A nanobody against a RelE/ParE family toxin from Bacteroidota

The starting design was a 116-residue nanobody that lay across a helical face and a neighbouring strand of its target, a type II toxin-antitoxin system toxin of the RelE/ParE family from Bacteroidota. All structures and outcomes here came from computational prediction, and none was measured in an experiment.

Target sequence: MVYEIVWTGKAVESYAHNMQYLEENWTEKEMSGFAGAVEEKLFTLSKHPDIGKPRNKKHPNIRHIVLHKRITLIYRVKPKHKRIELLLFWNTYQFPAKLKIK

Starting nanobody: QVQLQESGGGLVQPGGSLRLSCAASGDISDLIAMGWYRQSPGKQRELVATIFIDGLAFHVYSVKGRFTISRENAKNAWYLQMNSLKPEDTGVYYCHALFSRRPASWGQGTQVTVSS

A model of the two together, with the target as the first chain:
Amino acid sequence: MVYEIVWTGKAVESYAHNMQYLEENWTEKEMSGFAGAVEEKLFTLSKHPDIGKPRNKKHPNIRHIVLHKRITLIYRVKPKHKRIELLLFWNTYQFPAKLKIK
Amino acid sequence: QVQLQESGGGLVQPGGSLRLSCAASGDISDLIAMGWYRQSPGKQRELVATIFIDGLAFHVYSVKGRFTISRENAKNAWYLQMNSLKPEDTGVYYCHALFSRRPASWGQGTQVTVSS
């Protein structure tokens, strides 16, 4: 069973922001590694939406998975629609405050 | 379905220039970003540059200042202008399209060879 991957506006914006961060602060291997990790994990995620860790027990369908040593993808699984919504590409060094997802 | 076709590759001397084009056919209404990747024999495909639908562009360090990714407004076409080419730039260059509601698409590749 293959899940549809849907990018929210925040996911698109944060993806671009992380690309900018890596371009300005890190090596091209870090930037290429991030892009490659996104491709690989989204493919895997579409087939196995449960490979990430749940954020907490109150929101079991909101999960996260590490894409790069500094970047974590936050996503929501909607099983009834066979859909995964990408919510945020969170940069743990640039945004150290604890992340809240609705 | 979206089909991506690269063109503009070829053989060029060091210091020369090439302009790669990527033409998209089909529905691109949910396009987020276009990218150019390259692959040398025996190596992994690696990012070269990406441009988002809003025009924001990024280039990897090894090509920054030499390559420029761009899109043509109101067209299904994207470009990679490659200047000051080096032998290290040799490889197969692939166009990549990122979509908000579909898997990414890849072109079939165009060979770039930089040799004296």

Residues are numbered sequentially along each chain, without an antibody numbering scheme. At the strand, the nanobody's Ile32 in CDR1 rested against target Trp7 and nearby Val12. From CDR3, Leu98 also met Trp7, Ser100 made a backbone-to-backbone hydrogen bond with it, and Arg101 formed a salt bridge with target Glu4.

On the helices, Phe52 of CDR2 covered target Tyr15 and Ala16, while Phe58 reached Ala16, Met19, Gln20, Glu23 and Met31. Target Glu23 also engaged the nanobody's His59 backbone and Lys64. Framework residues completed the site, with Leu47 against target Met31 and Ser32, and Val60 and Ser62 at target Glu28. Each candidate was made from the best design so far, its parent, and compared with it.

The first candidate changed Thr50 to Gly in CDR2, and predicted binding was preserved. The threonine had only grazed target Met19, and glycine made no steady contact. Nearby, the nanobody's Phe52 picked up Met19 and Leu56 picked up target Gln20, while Phe58 lost Gln20. These small exchanges may have balanced out. The parent was kept.

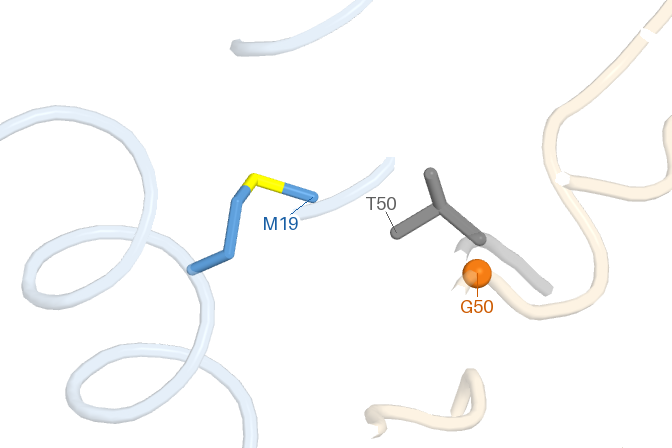
Thr50 to Gly beside target Met19, with the old side chain in gray, the new in orange and target residues in blue, as in all the close-ups. Here and below, any dashes link polar atoms that lie close in one sampled model; only those that persist from model to model count as bonds in the text.

Next came Ile32 to Leu in CDR1. By the model's reckoning this was a far weaker binder than the parent, and it could not be placed reliably on the target. Leucine is as hydrophobic as isoleucine but branches one carbon farther out, so the fit against target Trp7 and Val12 may depend on shape as well as greasiness. Ile32 stayed.

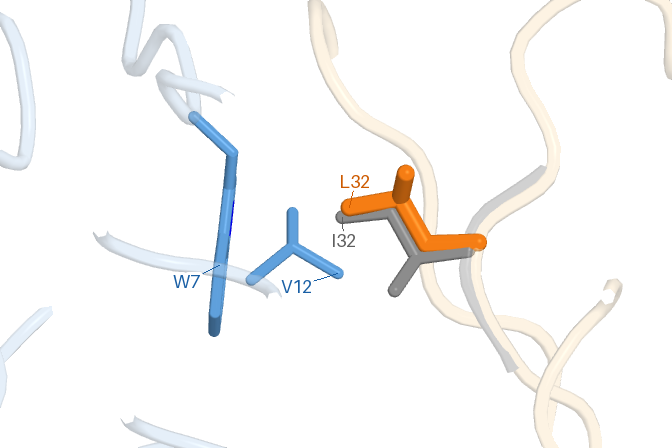
Ile32 to Leu, with target Trp7 and Val12.

Arg101 to Tyr, in CDR3, was likely a large setback, again leaving no dependable model of the complex. The arginine had paired with target Glu4 and leaned on Val6, though it also sat near the like charge of target Arg83. Tyrosine cannot form a salt bridge, which suggested that the attraction was worth more than the repulsion cost. The mutation was dropped.

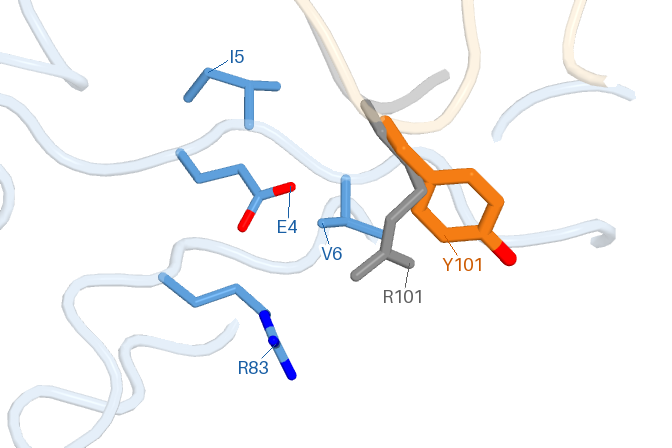
Arg101 to Tyr, with target Glu4, Ile5, Val6 and Arg83.

In the following candidate, Ala104 to Ser in CDR3 raised predicted binding. Alanine had made no lasting contact, whereas the serine hydroxyl formed a hydrogen bond with Glu39 on a target helix. A small donor suits a carboxylate, and this one apparently reached it with little added bulk. This candidate became the parent.

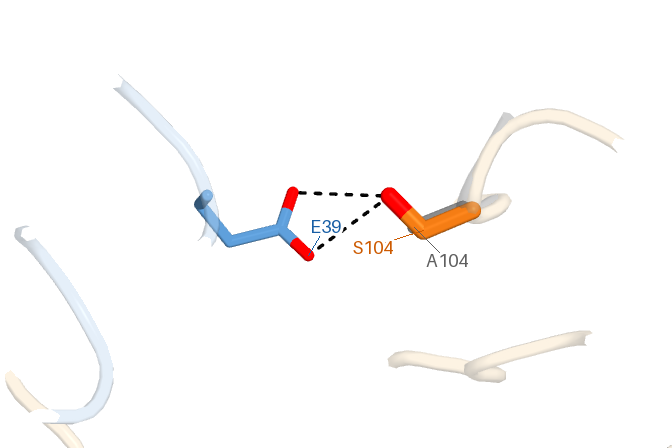
Ala104 to Ser, with target Glu39.

Applied together in CDR2, Thr50 to Leu and Ala57 to Leu were predicted to be highly detrimental, and no convincing bound arrangement emerged. The original residues had only brushed target Met19 and Glu23, respectively. Two larger side chains may have crowded the loop against the helix, but the loss could not be assigned to either one. Neither was kept.

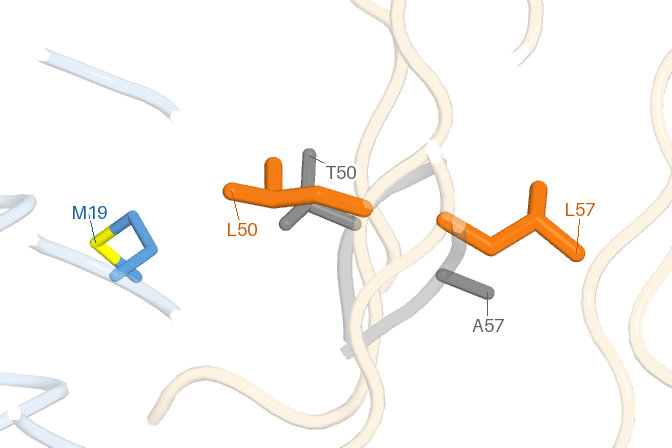
Thr50 to Leu and Ala57 to Leu, with target Met19.

Another double mutant combined Phe52 to Arg in CDR2 with Arg102 to Asp in CDR3. Predicted binding was greatly diminished, with no trustworthy placement on the target. In the parent, Phe52 lay over target Tyr15, Ala16 and Met19, a largely nonpolar patch that would offer a charged group little. Arg102 had only skimmed target Ile5, but reversing its charge near the acidic Glu4 might also have hurt. The two effects could not be separated, and the parent stood.

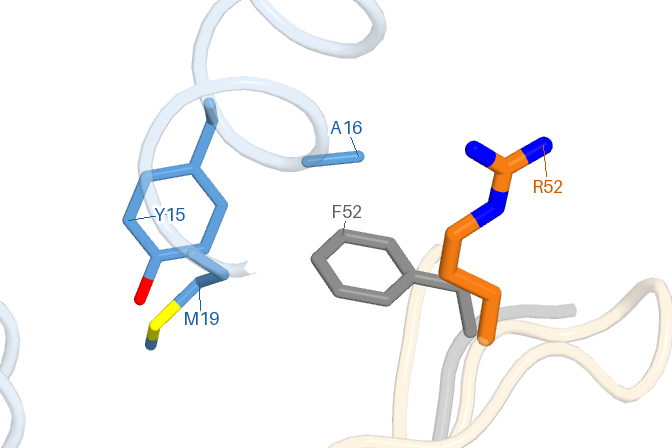
Phe52 to Arg, with the variant laid onto the earlier design's pose beside target Tyr15, Ala16 and Met19.

With His59 to Trp in CDR2, the model expected a weaker binder than the parent. The hydrogen bond to target Glu23 survived, as a backbone interaction can through a change of side chain. However, the nanobody's Lys64 no longer nestled against Glu23, so the bulky indole may have disturbed its surroundings without adding a contact of its own. It was not carried forward.

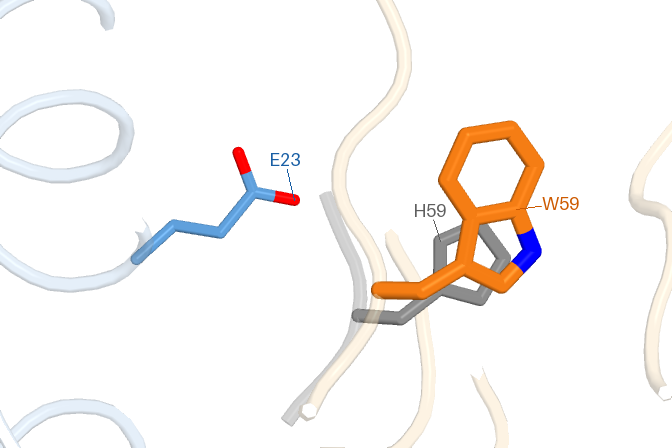
His59 to Trp, with target Glu23.

Ile53 to Thr, also in CDR2, was likely an improvement. Neither residue made steady contact with the target, so the contacts did not explain the gain. Threonine keeps isoleucine's beta branch in a smaller, more polar form, and an indirect effect on the loop was possible. The new parent carried Thr53 and Ser104.

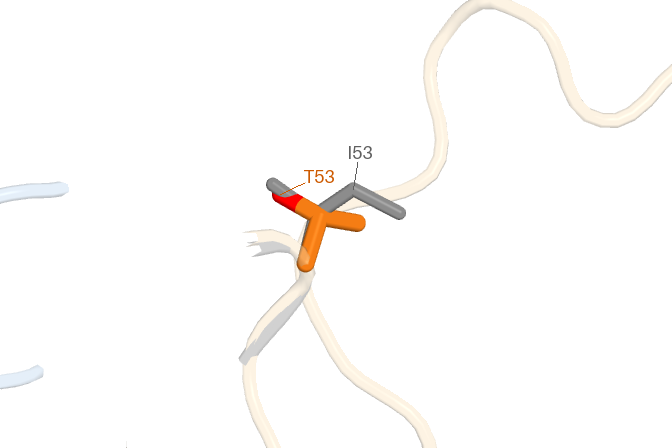
Ile53 to Thr, with no target residue close enough to be drawn.

Back in CDR3, Ser104 to Thr lowered predicted binding. Threonine kept the hydrogen bond to target Glu39, and the nanobody's Trp106 even gained one to the same residue, so the bonds alone would have suggested the opposite result. Perhaps the extra methyl group was awkward to accommodate. Serine was retained.

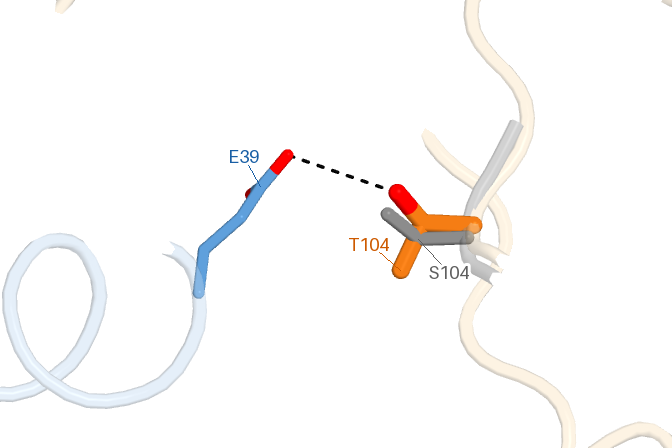
Ser104 to Thr, with target Glu39.

Ile32 to Asp in CDR1 was predicted to be severely detrimental, and the model found no credible way to seat the variant. A carboxylate against target Trp7 and Val12 would have to shed water with no charged partner in return. Taken with the leucine result, this suggested a site that needs both hydrophobicity and a particular shape. The parent was unchanged.

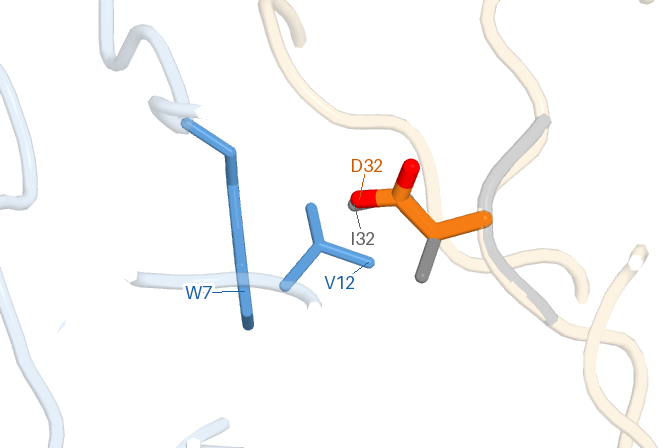
Ile32 to Asp, with the variant laid onto the earlier design's pose beside target Trp7 and Val12.

The next mutant paired Arg101 to Ala with Arg102 to Met, and its predicted binding was diminished. Alanine gave up the salt bridge to target Glu4 and the contact with Val6, retaining only glancing contact with Glu4 and Ile5. Methionine skimmed Ile5 much as Arg102 had. The contacts pointed toward position 101, although the pair did not isolate it and removed two positive charges at once. Both arginines stayed.

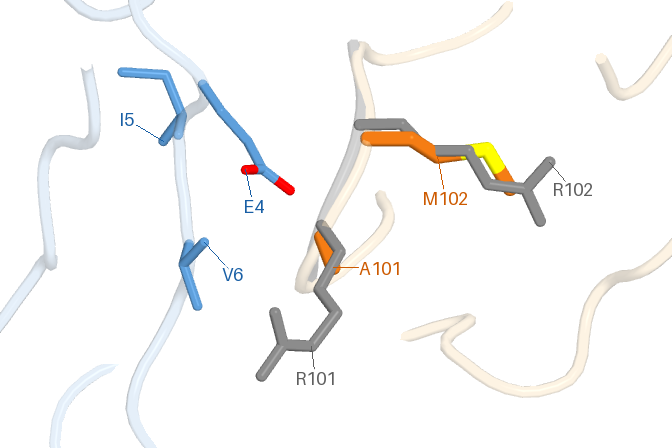
Arg101 to Ala and Arg102 to Met, with target Glu4, Ile5 and Val6.

Phe58 to Tyr in CDR2 gave, by the model's reckoning, a weaker binder. The ring still met target Met19, Gln20 and Glu23 but lost Met31, which the nanobody's Val60 took up. The added hydroxyl found no hydrogen-bond partner on the target, and may have made the side chain too long or too polar for this spot. The mutation was set aside.

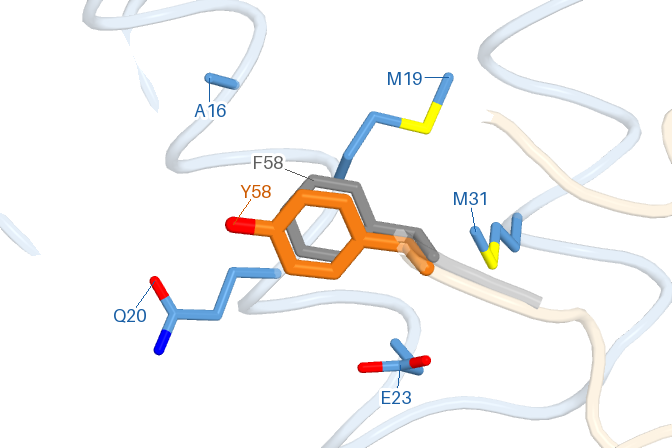
Phe58 to Tyr, with target Ala16, Met19, Gln20, Glu23 and Met31.

Arg101 to Tyr was then tried on the parent carrying Thr53 and Ser104, and was likely a setback, though a milder one than before. This time the complex could be modelled, and tyrosine kept the contact with target Val6 while losing the salt bridge to Glu4. That supported the idea that nonpolar contact alone does not replace the charge. Arg101 was kept.

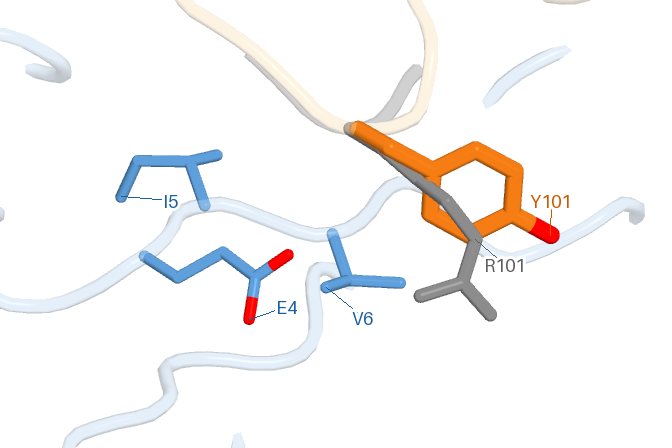
Arg101 to Tyr, with target Glu4, Ile5 and Val6.

Together, His59 to Phe in CDR2 and Ser100 to Ile in CDR3 raised predicted binding. Both positions kept their backbone hydrogen bonds, to target Glu23 and Trp7 respectively, while the nanobody's Phe58 lost touch with target Met31. The contacts offered no clear reason for the gain. Beta-branched isoleucine favors an extended backbone and might have steadied the pairing with the target strand, but neither mutation was tested alone. Both passed into the new parent.

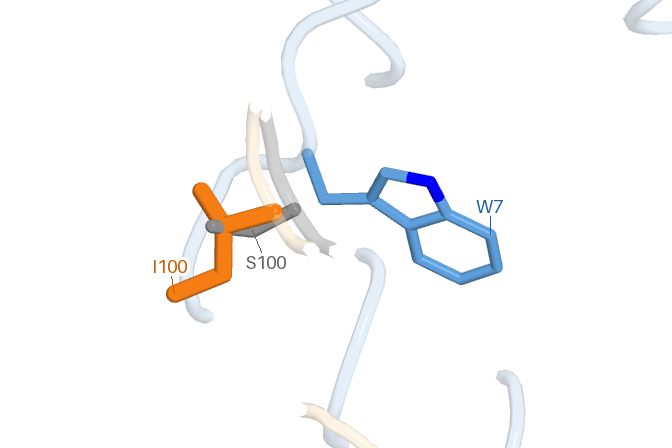
Ser100 to Ile, with target Trp7.

Applied to this parent, Ser104 to Ile in CDR3 was predicted to be strongly detrimental, leaving the binding arrangement unresolved. Isoleucine has no hydroxyl to offer target Glu39 and brings nonpolar bulk toward its charge. With the alanine and threonine results, this suggested that the position needs both a hydrogen-bond donor and a small size. Ser104 remained.

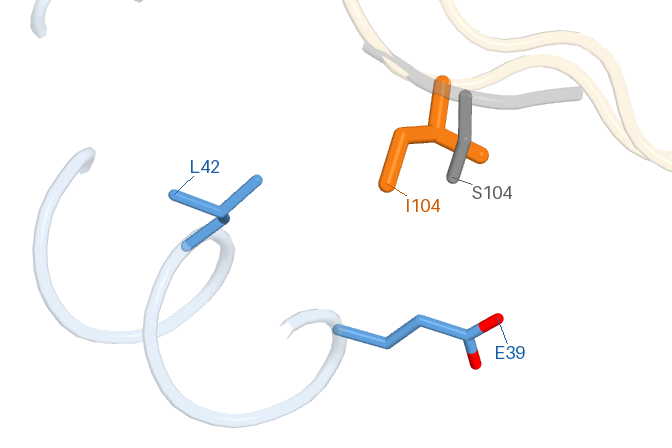
Ser104 to Ile, with target Glu39 and Leu42.

A further mutant changed Phe58 to Leu in CDR2, and predicted binding was enhanced. Leucine met the same target residues as the parent's phenylalanine, Met19, Gln20 and Glu23, so no new partner accounted for the gain. Since tyrosine had done worse, a compact hydrophobic side chain may simply have settled against this helix more easily. The mutation was kept.

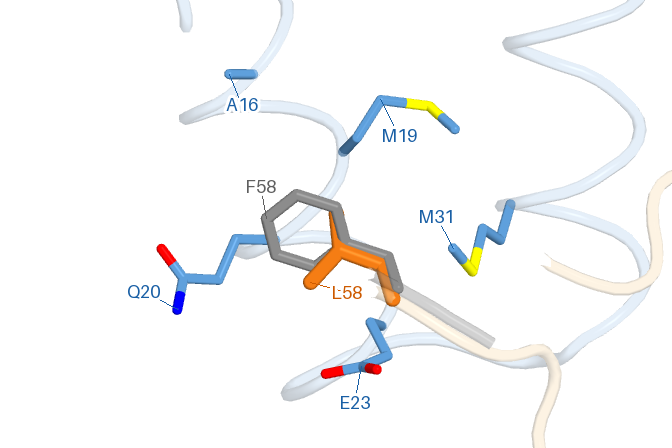
Phe58 to Leu, with target Ala16, Met19, Gln20, Glu23 and Met31.

That candidate was the best of the run, with a confidently modelled interface and far better predicted binding than the start. It carried Ile53 to Thr, Phe58 to Leu, His59 to Phe, Ser100 to Ile and Ala104 to Ser. In its model, the nanobody's Ile100 also lay against target Trp7, Leu98 reached Tyr15, and His96 joined Ser104 in hydrogen bonding to Glu39.

Final nanobody: QVQLQESGGGLVQPGGSLRLSCAASGDISDLIAMGWYRQSPGKQRELVATIFTDGLALFVYSVKGRFTISRENAKNAWYLQMNSLKPEDTGVYYCHALFIRRPSSWGQGTQVTVSS

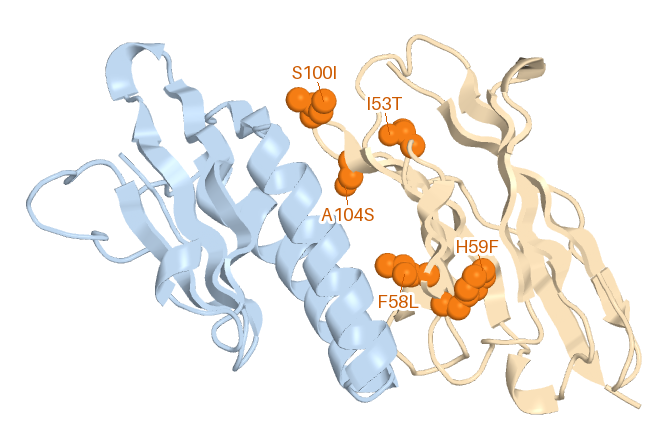
The whole final complex, with the target in pale blue, the nanobody in pale orange and the side chains that differ from the start as orange spheres.

For this target, the predictions favor a binder that grips both the strand and the helices. Around target Trp7, they favor isoleucine at nanobody position 32 and a backbone hydrogen bond from position 100, with arginine at 101 to pair with target Glu4. Along the helices, they favor compact, nonpolar leucine at 58 against target Met19, Gln20 and Glu23, and a small serine donor at 104 for target Glu39. Threonine at 53 was also favored, for unclear reasons, as were Phe59 and Ile100 as a pair. The nanobody's Phe52, Leu98 and framework residues Leu47, Val60, Ser62 and Lys64 remained in the modelled interface, though none was tested alone.

The predictions argue against reshaping or charging position 32, removing the positive charge at 101, going larger than serine at 104, and placing tyrosine at 58 or tryptophan at 59. They also disfavor leucines at 50 and 57 together, and Arg52 combined with Asp102. Several of the disfavored changes added only a little bulk or shifted a branch, so close fit appears to matter here as much as the right chemistry.